# IbaG/YrbA minibinder: mutants at the helical interface

The target is the acid stress-induced BolA-like protein IbaG/YrbA from Gammaproteobacteria.

Target sequence: MSADEVKALLEQALPDTTFEVEGGGAKFSVRAIGDIFAGKRPVQRQQTIYGVLNDKIASGEIHAVTMALFTPDEWSAQEN

Starting minibinder, the first template: NKKEELLKELEELIEEYQKLFKEQFNIFKEMFKKGPKNKKELMKRMKEQMEAIREQAEKDVEKIIKKLLNQ

Co-folded model of the target and the binder:
């Protein structure tokens, strides 16, 4: 899969979340910014993303994913 | 106090990563049960995914440790 295909898959499943995806072949890095992460601990946020990608991990189209997952407030706070 | 809160956060983080490792490992375990065509490739994929999770866990643990060192 390409990074653009991974991004499209995530955007379709989670339309209110902003994604940037880097990588290629089968290893990807995902940055996501969305209110869906509010009140979720770090692993719970990752489980949300894995819920979308697990079929591709099982098929071998994705081998590995790293993640940076923020609420909009958390993303804004990084620049201060 | 803040130190106790951070230590509890670290303990919970470790417990949750243990669950995440198990969940992701189970994907590969089910595929091994089905008799994969290429066991070596499946092992490589499993190692790559577990390594990605481990790297993520290290980063999250380091964030909490840095906060603890500032207490």
């Amino acid at each position: 899969m390409s990074a653009d295909e991974v991004k499209a898959l995530l955007e379709q499943a989670l339309p209110d979340t902003t994604f940037e995806v880097e990588g290629g072949g089968a290893k990807f890095s995902v940055r996501a910014i969305g209110d869906i992460f509010a009140g979720k601990r770090p692993v719970q946020r990752q489980q949300t993303i894995y819920g979308v990608l697990n079929d591709k991990i099982a098929s071998g189209e994705i081998h590995a994913v790293t993640m940076a997952l923020f609420t909009p407030d958390e993303w804004s706070a990084q620049e201060n | 106090n803040k130190k106790e809160e951070l230590l509890k956060e670290l303990e919970e983080l470790i417990e949750e990563y243990q669950k995440l490792f198990k969940e992701q490992f189970n994907i590969f375990k089910e595929m091994f049960k089905k008799g994969p065509k290429n066991k070596k490739e499946l092992m490589k994929r499993m190692k790559e995914q577990m390594e990605a999770i481990r790297e993520q866990a290290e980063k999250d643990v380091e964030k909490i440790i840095k906060k603890l060192l500032n207490q």

Structures and binding outcomes alike were computed: each verdict rests on how a predicted complex scored at its interface, and nothing was measured.

## Helix 1 against Val43, Gln46 and Tyr50

The p.Leu20Phe mutant was much less likely to bind, by the model, and the template was kept. Leu20 sits midway along the binder's helix 1, where its nonpolar side chain lay against the target's Val43, Gln46 and Tyr50, all on helices. With phenylalanine there, the model found no dependable placement for the side chain. The larger, flat ring probably did not fit the space that leucine had filled.

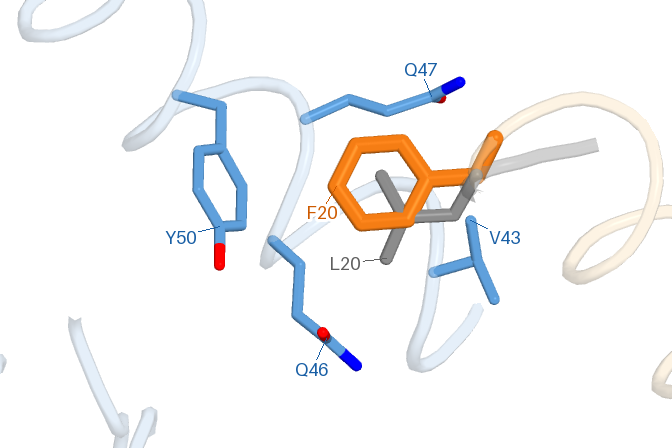
Close-up of p.Leu20Phe, with the old side chain in gray, the new one in orange and the target's Val43, Gln46, Gln47 and Tyr50 in blue. Only one of the repeated predictions is pictured each time, with dashes for its possible hydrogen bonds; the text follows the consensus of the predictions, so the two can differ.

In the p.Tyr17Phe mutant, predicted binding was sharply reduced, so the template did not change. Tyr17, one helical turn before Leu20, rested on the target's Val43 and Gln46 and also hydrogen-bonded to Gln46. Phenylalanine keeps the ring but lacks the hydroxyl, and its position could not be modelled with confidence. Losing that polar group may have contributed, though one hydrogen bond seems a small cause for so large a drop.

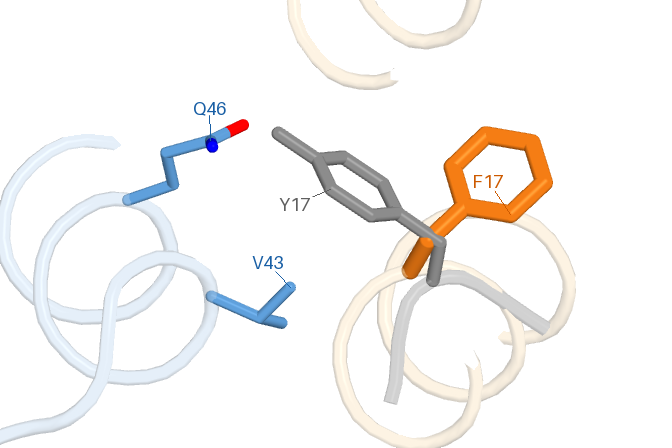
Close-up of p.Tyr17Phe, laid onto the earlier design's pose, with the target's Val43 and Gln46.

## Both helices, from Tyr50 to the Met67 strand

The next mutant paired p.Gln24Glu on helix 1 with p.Gln56Tyr on helix 2, and its modelled interaction was far weaker than the template's, which stayed in place. In the template, Gln24 lay against the target's Tyr50 and hydrogen-bonded to Asn54. Gln56 touched Met67, on a target strand, and its side chain hydrogen-bonded to that residue's backbone. Neither replacement had a reliable position. Glutamate brings a negative charge and tyrosine much more bulk, either of which may have been unwelcome, but the two mutations were made together and their shares cannot be separated.

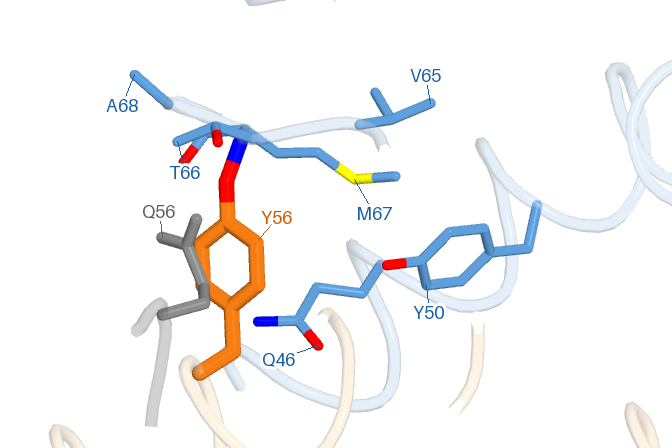
Close-up of p.Gln56Tyr, with the target's Gln46, Tyr50, Val65, Thr66, Met67 and Ala68.

For p.Glu55Asp, predicted binding was essentially unchanged, and the template was retained. Glu55, on helix 2, had only grazed the target's Thr66, and the shorter Asp55 made no lasting contact at all. Both side chains carry a negative charge, and with so little contact to begin with, there was probably little to lose.

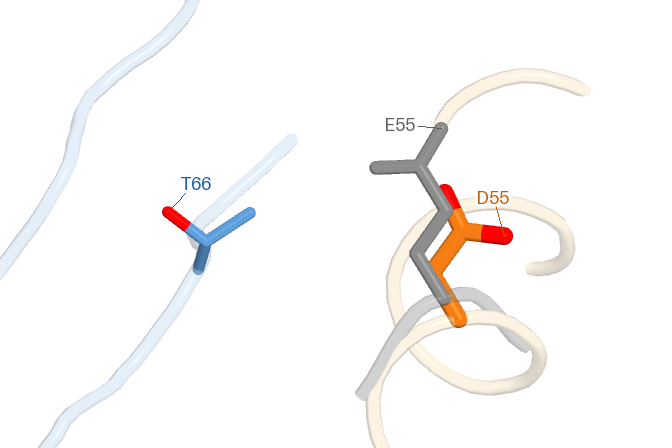
Close-up of p.Glu55Asp, with the target's Thr66.

The p.Arg45Tyr mutant was less likely to bind, by the model, and did not replace the template. Arg45, near the start of helix 2, had reached across to hydrogen-bond with the backbone of the target's Ile57 and Ala58 while lying against Gly60 and His63. Tyr45 still covered Gly60 and His63 and gained a hydrogen bond to His63, but the two backbone hydrogen bonds were gone. Elsewhere, the binder's Gln49 gained a hydrogen bond to the backbone of Val65, while Gln56 lost its packing against Met67. The likeliest reason for the decline is that tyrosine did not replace arginine's polar grip on the end of the target helix.

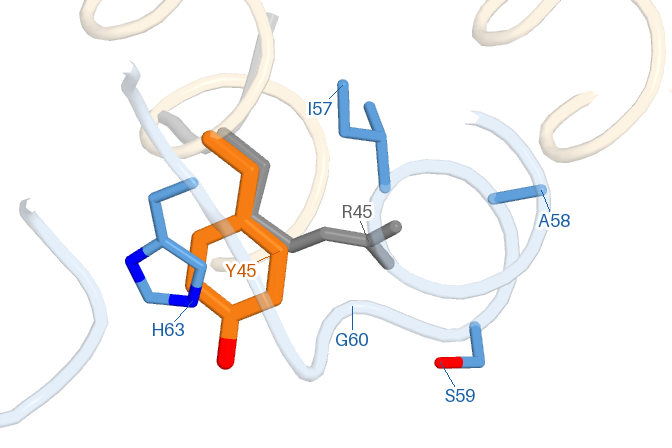
Close-up of p.Arg45Tyr, with the target's Ile57, Ala58, Ser59, Gly60 and His63.

## Helix 1, from Arg41 to Ala58

With p.Glu16Gln, the modelled interaction got weaker, and the template stood. Glu16 lies on helix 1 opposite the target's Arg41, a loop residue, and had formed a salt bridge with it while also touching Val43. Gln16 is almost the same size and kept the Val43 contact, but it is neutral, and both the salt bridge and the packing against Arg41 disappeared. The missing negative charge is the likely cause.

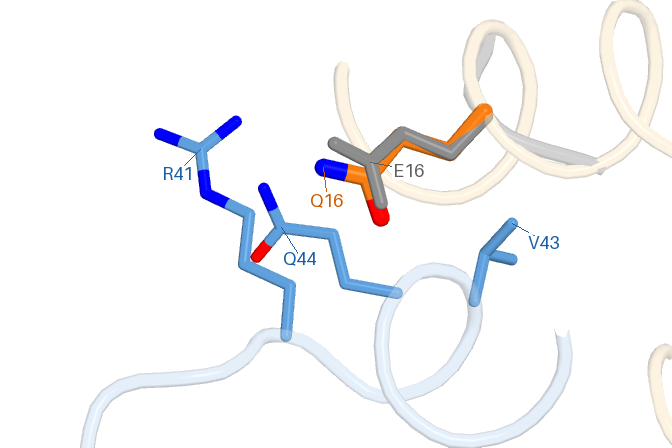
Close-up of p.Glu16Gln, with the target's Arg41, Val43 and Gln44.

The p.Glu16Asn mutant suffered a large loss in predicted binding, leaving the template as it was. The same contacts to the target's Arg41 and Val43 were at stake, and this time none could be assigned with confidence. Asparagine is both neutral and shorter than glutamate, so it probably could not make up for the lost charge by reaching Val43 as glutamine had.

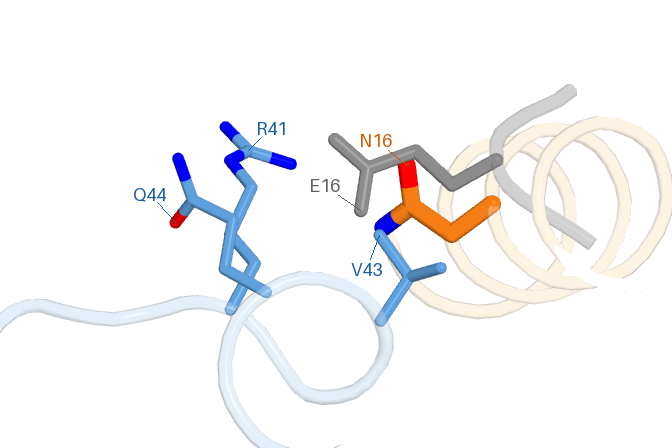
Close-up of p.Glu16Asn, with the target's Arg41, Val43 and Gln44.

The p.Ile27Lys mutant was far less likely to bind, by the model, and was not carried forward. Ile27, further along helix 1, had sat against the target's Asn54 and Ala58. The binder's new Lys27 still touched Asn54 but not Ala58, and the neighbouring Phe28 lost its contact with the target's Ile57. A charged side chain was probably a poor match for this largely nonpolar patch.

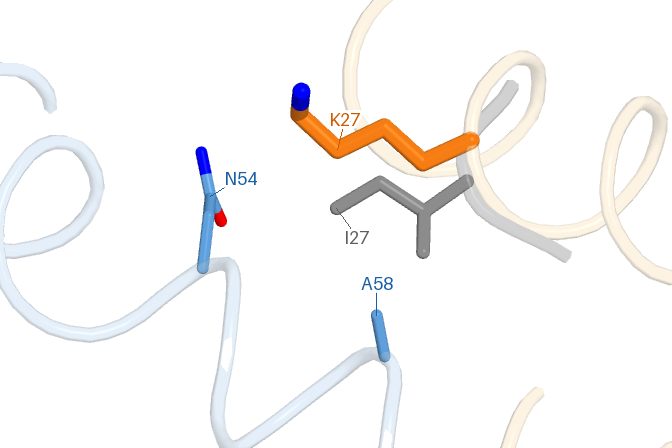
Close-up of p.Ile27Lys, with the target's Asn54 and Ala58.

## The Tyr50 patch and the two ends of helix 2

The mutant joining p.Leu20Tyr and p.Gln24Tyr had a much weaker modelled interaction, and the template remained. Leu20 had lain against the target's Val43, Gln46 and Tyr50, while Gln24 had touched Tyr50 and hydrogen-bonded to Asn54. Neither tyrosine was placed reliably. Two bulky rings side by side may have crowded this stretch, though the result does not show which did more harm.

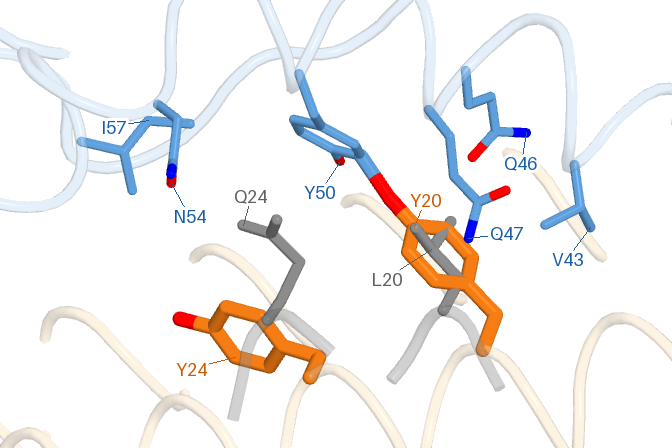
Close-up of p.Leu20Tyr and p.Gln24Tyr, with the target's Val43, Gln46, Gln47, Tyr50, Asn54 and Ile57.

Combining p.Glu48Met with p.Gln49Pro greatly reduced predicted binding, and the template was unchanged. On helix 2, Glu48 had formed a salt bridge with the target's Lys27 and a hydrogen bond with His63, and Gln49 had packed against and hydrogen-bonded to Tyr50. No trustworthy contacts remained for either position. Proline disrupts helices when placed inside them, which may account for much of the damage, but methionine also removed a charge and the two effects were not separated.

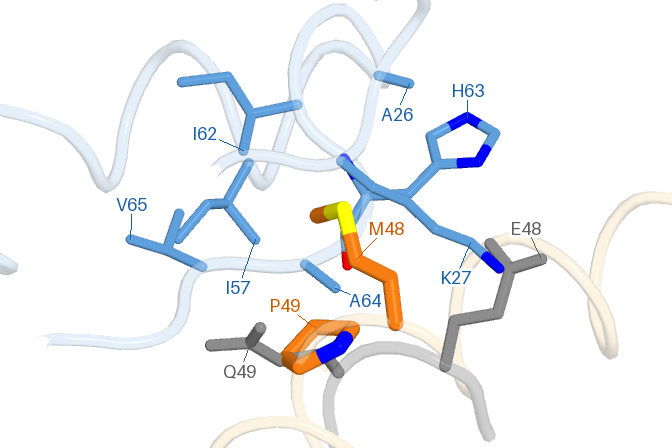
Close-up of p.Glu48Met and p.Gln49Pro, laid onto the earlier design's pose, with the target's Ala26, Lys27, Ile57, Ile62, His63, Ala64 and Val65.

The pair p.Glu16Thr and p.Arg45Leu was much less likely to bind, by the model, so the template carried on. Glu16 had supplied the salt bridge to the target's Arg41, and Arg45 the hydrogen bonds to the backbone of Ile57 and Ala58. Neither new side chain had a confident position. Threonine is uncharged and leucine cannot hydrogen-bond through its side chain, so both polar links were probably lost, in proportions that remain unknown.

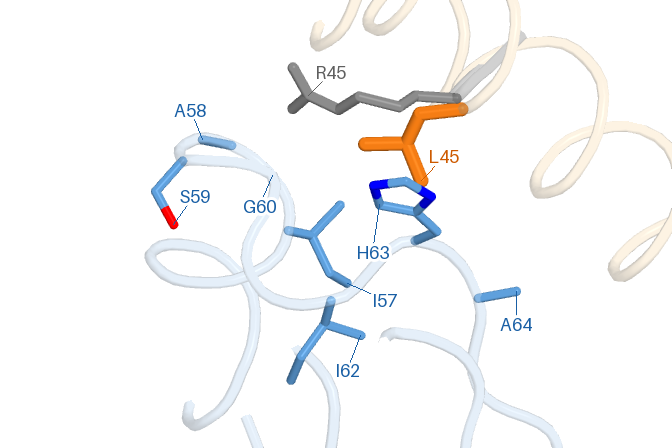
Close-up of p.Arg45Leu, laid onto the earlier design's pose, with the target's Ile57, Ala58, Ser59, Gly60, Ile62, His63 and Ala64.

For p.Glu23Leu with p.Arg45Leu, the modelled interaction was again far weaker, and the template held. Glu23, on helix 1, had hydrogen-bonded to the target's Gln47, while Arg45 had held the Ile57 and Ala58 backbone. Both leucines lacked a dependable placement. Each mutation swapped a charged side chain for a nonpolar one, which probably cost polar contacts, but the blame cannot be divided.

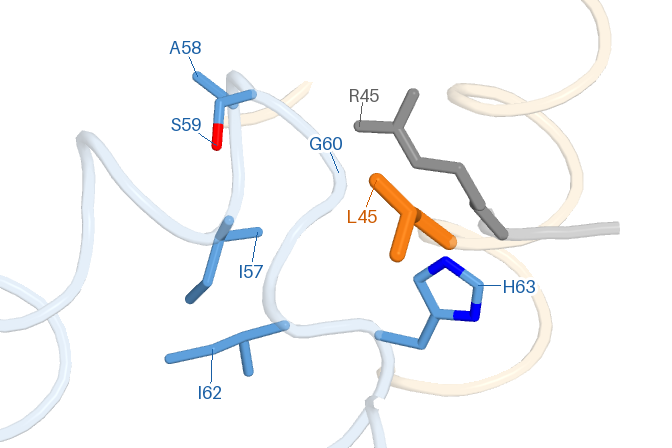
Close-up of p.Arg45Leu, with the target's Ile57, Ala58, Ser59, Gly60, Ile62 and His63.

The p.Leu20Ala mutant showed a severe drop in predicted binding, and the template was kept. Alanine is nonpolar like leucine but much smaller, and it had no confident contact with the target's Val43, Gln46 or Tyr50. It was probably too short to fill the space.

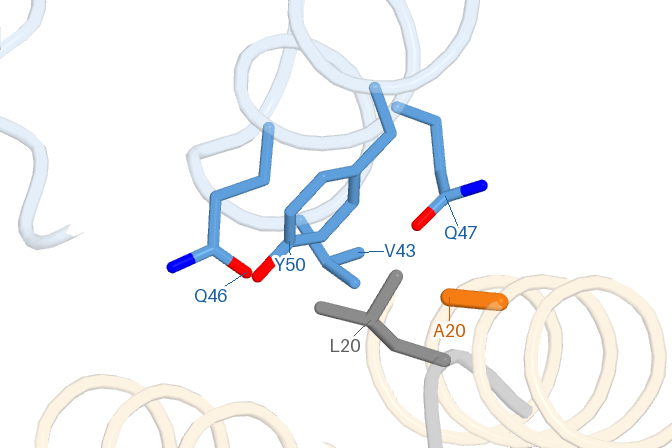
Close-up of p.Leu20Ala, with the target's Val43, Gln46, Gln47 and Tyr50.

With p.Glu16Ala and p.Leu20Ala together, binding was again predicted to be far weaker, and the template stayed. The contacts at risk were the salt bridge to the target's Arg41 and the packing around Tyr50, and neither alanine was reliably placed. Since p.Leu20Ala alone had already caused a large loss, it may explain most of this one, and the effect of p.Glu16Ala cannot be read.

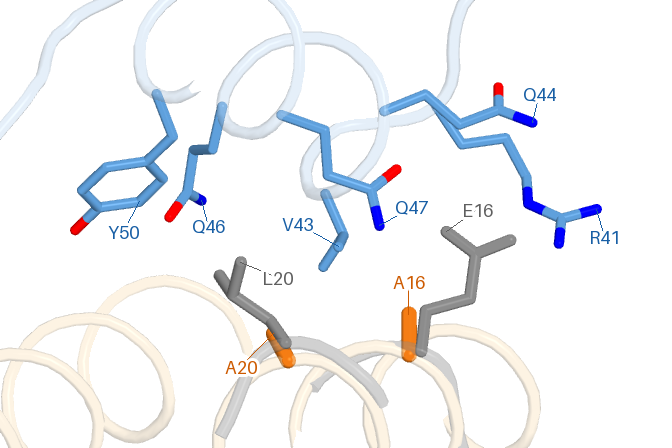
Close-up of p.Glu16Ala and p.Leu20Ala, laid onto the earlier design's pose, with the target's Arg41, Val43, Gln44, Gln46, Gln47 and Tyr50.

## Pro42 at one end, Tyr50 and His63 at the other

The mutant carrying p.Leu13Tyr and p.Gln49His was more likely to bind, by the model, and became the new template. On helix 1, Leu13 had touched only the target's Pro42, whereas Tyr13 reached Val43 as well. On helix 2, His49 lost the hydrogen bond to Tyr50 but packed against both Tyr50 and Ile57, and its backbone hydrogen-bonded to the backbone of His63. The binder's Glu48, Ile53 and Asp60 also gained contacts, with His63, Tyr50 and Gln46 respectively, while Tyr17 lost all of its own. Broader aromatic contact probably helped, but neither mutation can claim the gain alone.

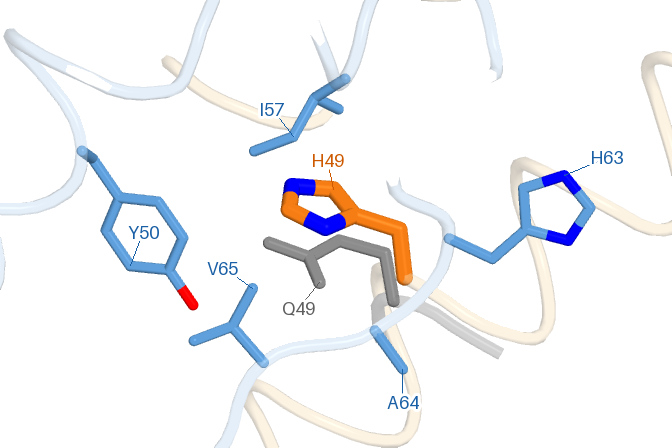
Close-up of p.Gln49His, with the target's Tyr50, Ile57, His63, Ala64 and Val65.

Adding p.Ile27Tyr and p.Glu41Tyr to this template made predicted binding far weaker, so neither was kept. Ile27 faced the target's Asn54 and Ala58; Glu41, at the start of helix 2, only brushed His63. Neither tyrosine had a settled position. The ring at 27 was probably too large for its site, though the pairing leaves this uncertain.

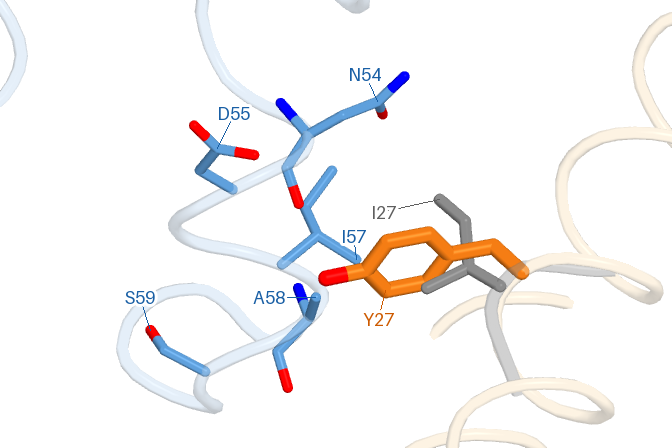
Close-up of p.Ile27Tyr, laid onto the earlier design's pose, with the target's Asn54, Asp55, Ile57, Ala58 and Ser59.

The p.Glu16Asp mutant had a stronger modelled interaction and took over as the template. Asp16 kept the salt bridge to the target's Arg41 and the contact with Val43, though not the packing against Arg41. Retaining the negative charge fits the result, but the contacts do not show why aspartate surpassed glutamate.

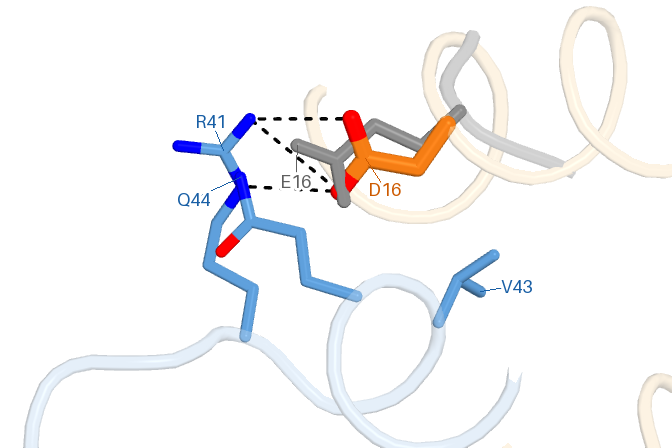
Close-up of p.Glu16Asp, with the target's Arg41, Val43 and Gln44.

In p.Arg45Gly, predicted binding was reduced, and the template kept its arginine. Gly45 came only marginally near the target's His63, and the hydrogen bonds to the backbone of Ile57 and Ala58 were lost. Without a side chain, glycine had nothing with which to replace them.

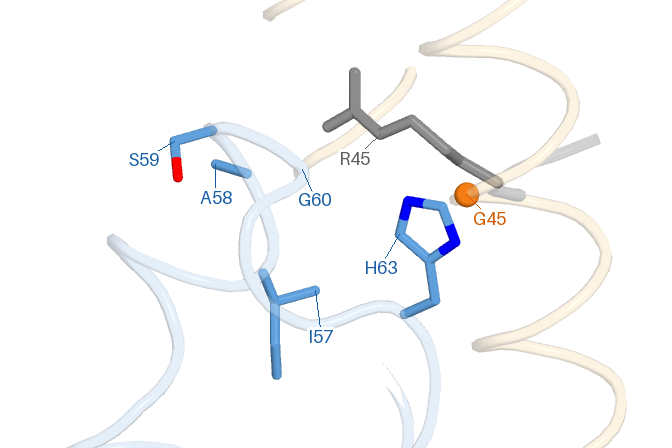
Close-up of p.Arg45Gly, with the target's Ile57, Ala58, Ser59, Gly60 and His63.

## The final design

The best design was therefore the template with p.Leu13Tyr, p.Gln49His and p.Glu16Asp, and the model expected it to bind far better than the starting one.

Final binder sequence: NKKEELLKELEEYIEDYQKLFKEQFNIFKEMFKKGPKNKKELMKRMKEHMEAIREQAEKDVEKIIKKLLNQ

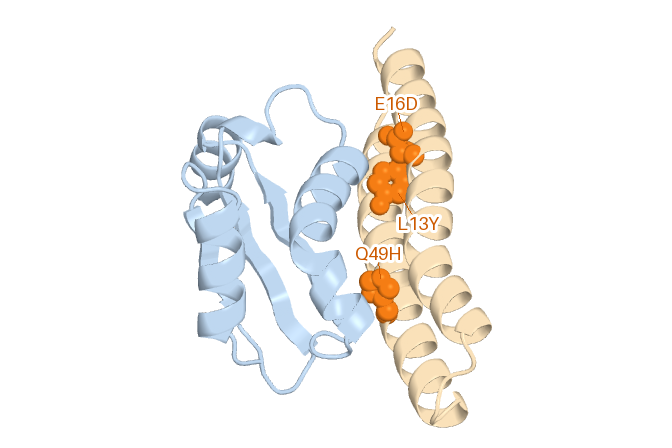
The whole final complex, with the target in pale blue, the binder in pale orange and the side chains that differ from the start shown as orange spheres.

## What this target wants from a binder

The predictions favor a negative charge at binder position 16, opposite the target's Arg41. Aspartate did best and glutamate next, while neutral glutamine and asparagine both lost ground. Position 20 needs leucine against Val43 and Tyr50: phenylalanine and alanine each failed alone, so both extra bulk and too little are best avoided. Position 27 favors isoleucine beside Asn54 and Ala58. Lysine was clearly unfavorable, and tyrosine is doubtful because it was tested only in a pair.

On helix 2, position 45 wants arginine, whose side chain holds the backbone of Ile57 and Ala58. Tyrosine and glycine were worse, and leucine appeared only in poor pairs. Tyrosine at 13 and histidine at 49 are promising together, but untested apart. Proline at 49 is best avoided, although its one trial also changed Glu48. Glutamines at 24 and 56 are sensible to keep, with the same caution about paired changes. Tyr17 mattered in the first template, yet its contacts were absent once Tyr13 and His49 arrived, so its present role is unclear. Position 55 tolerated a small, charge-preserving change.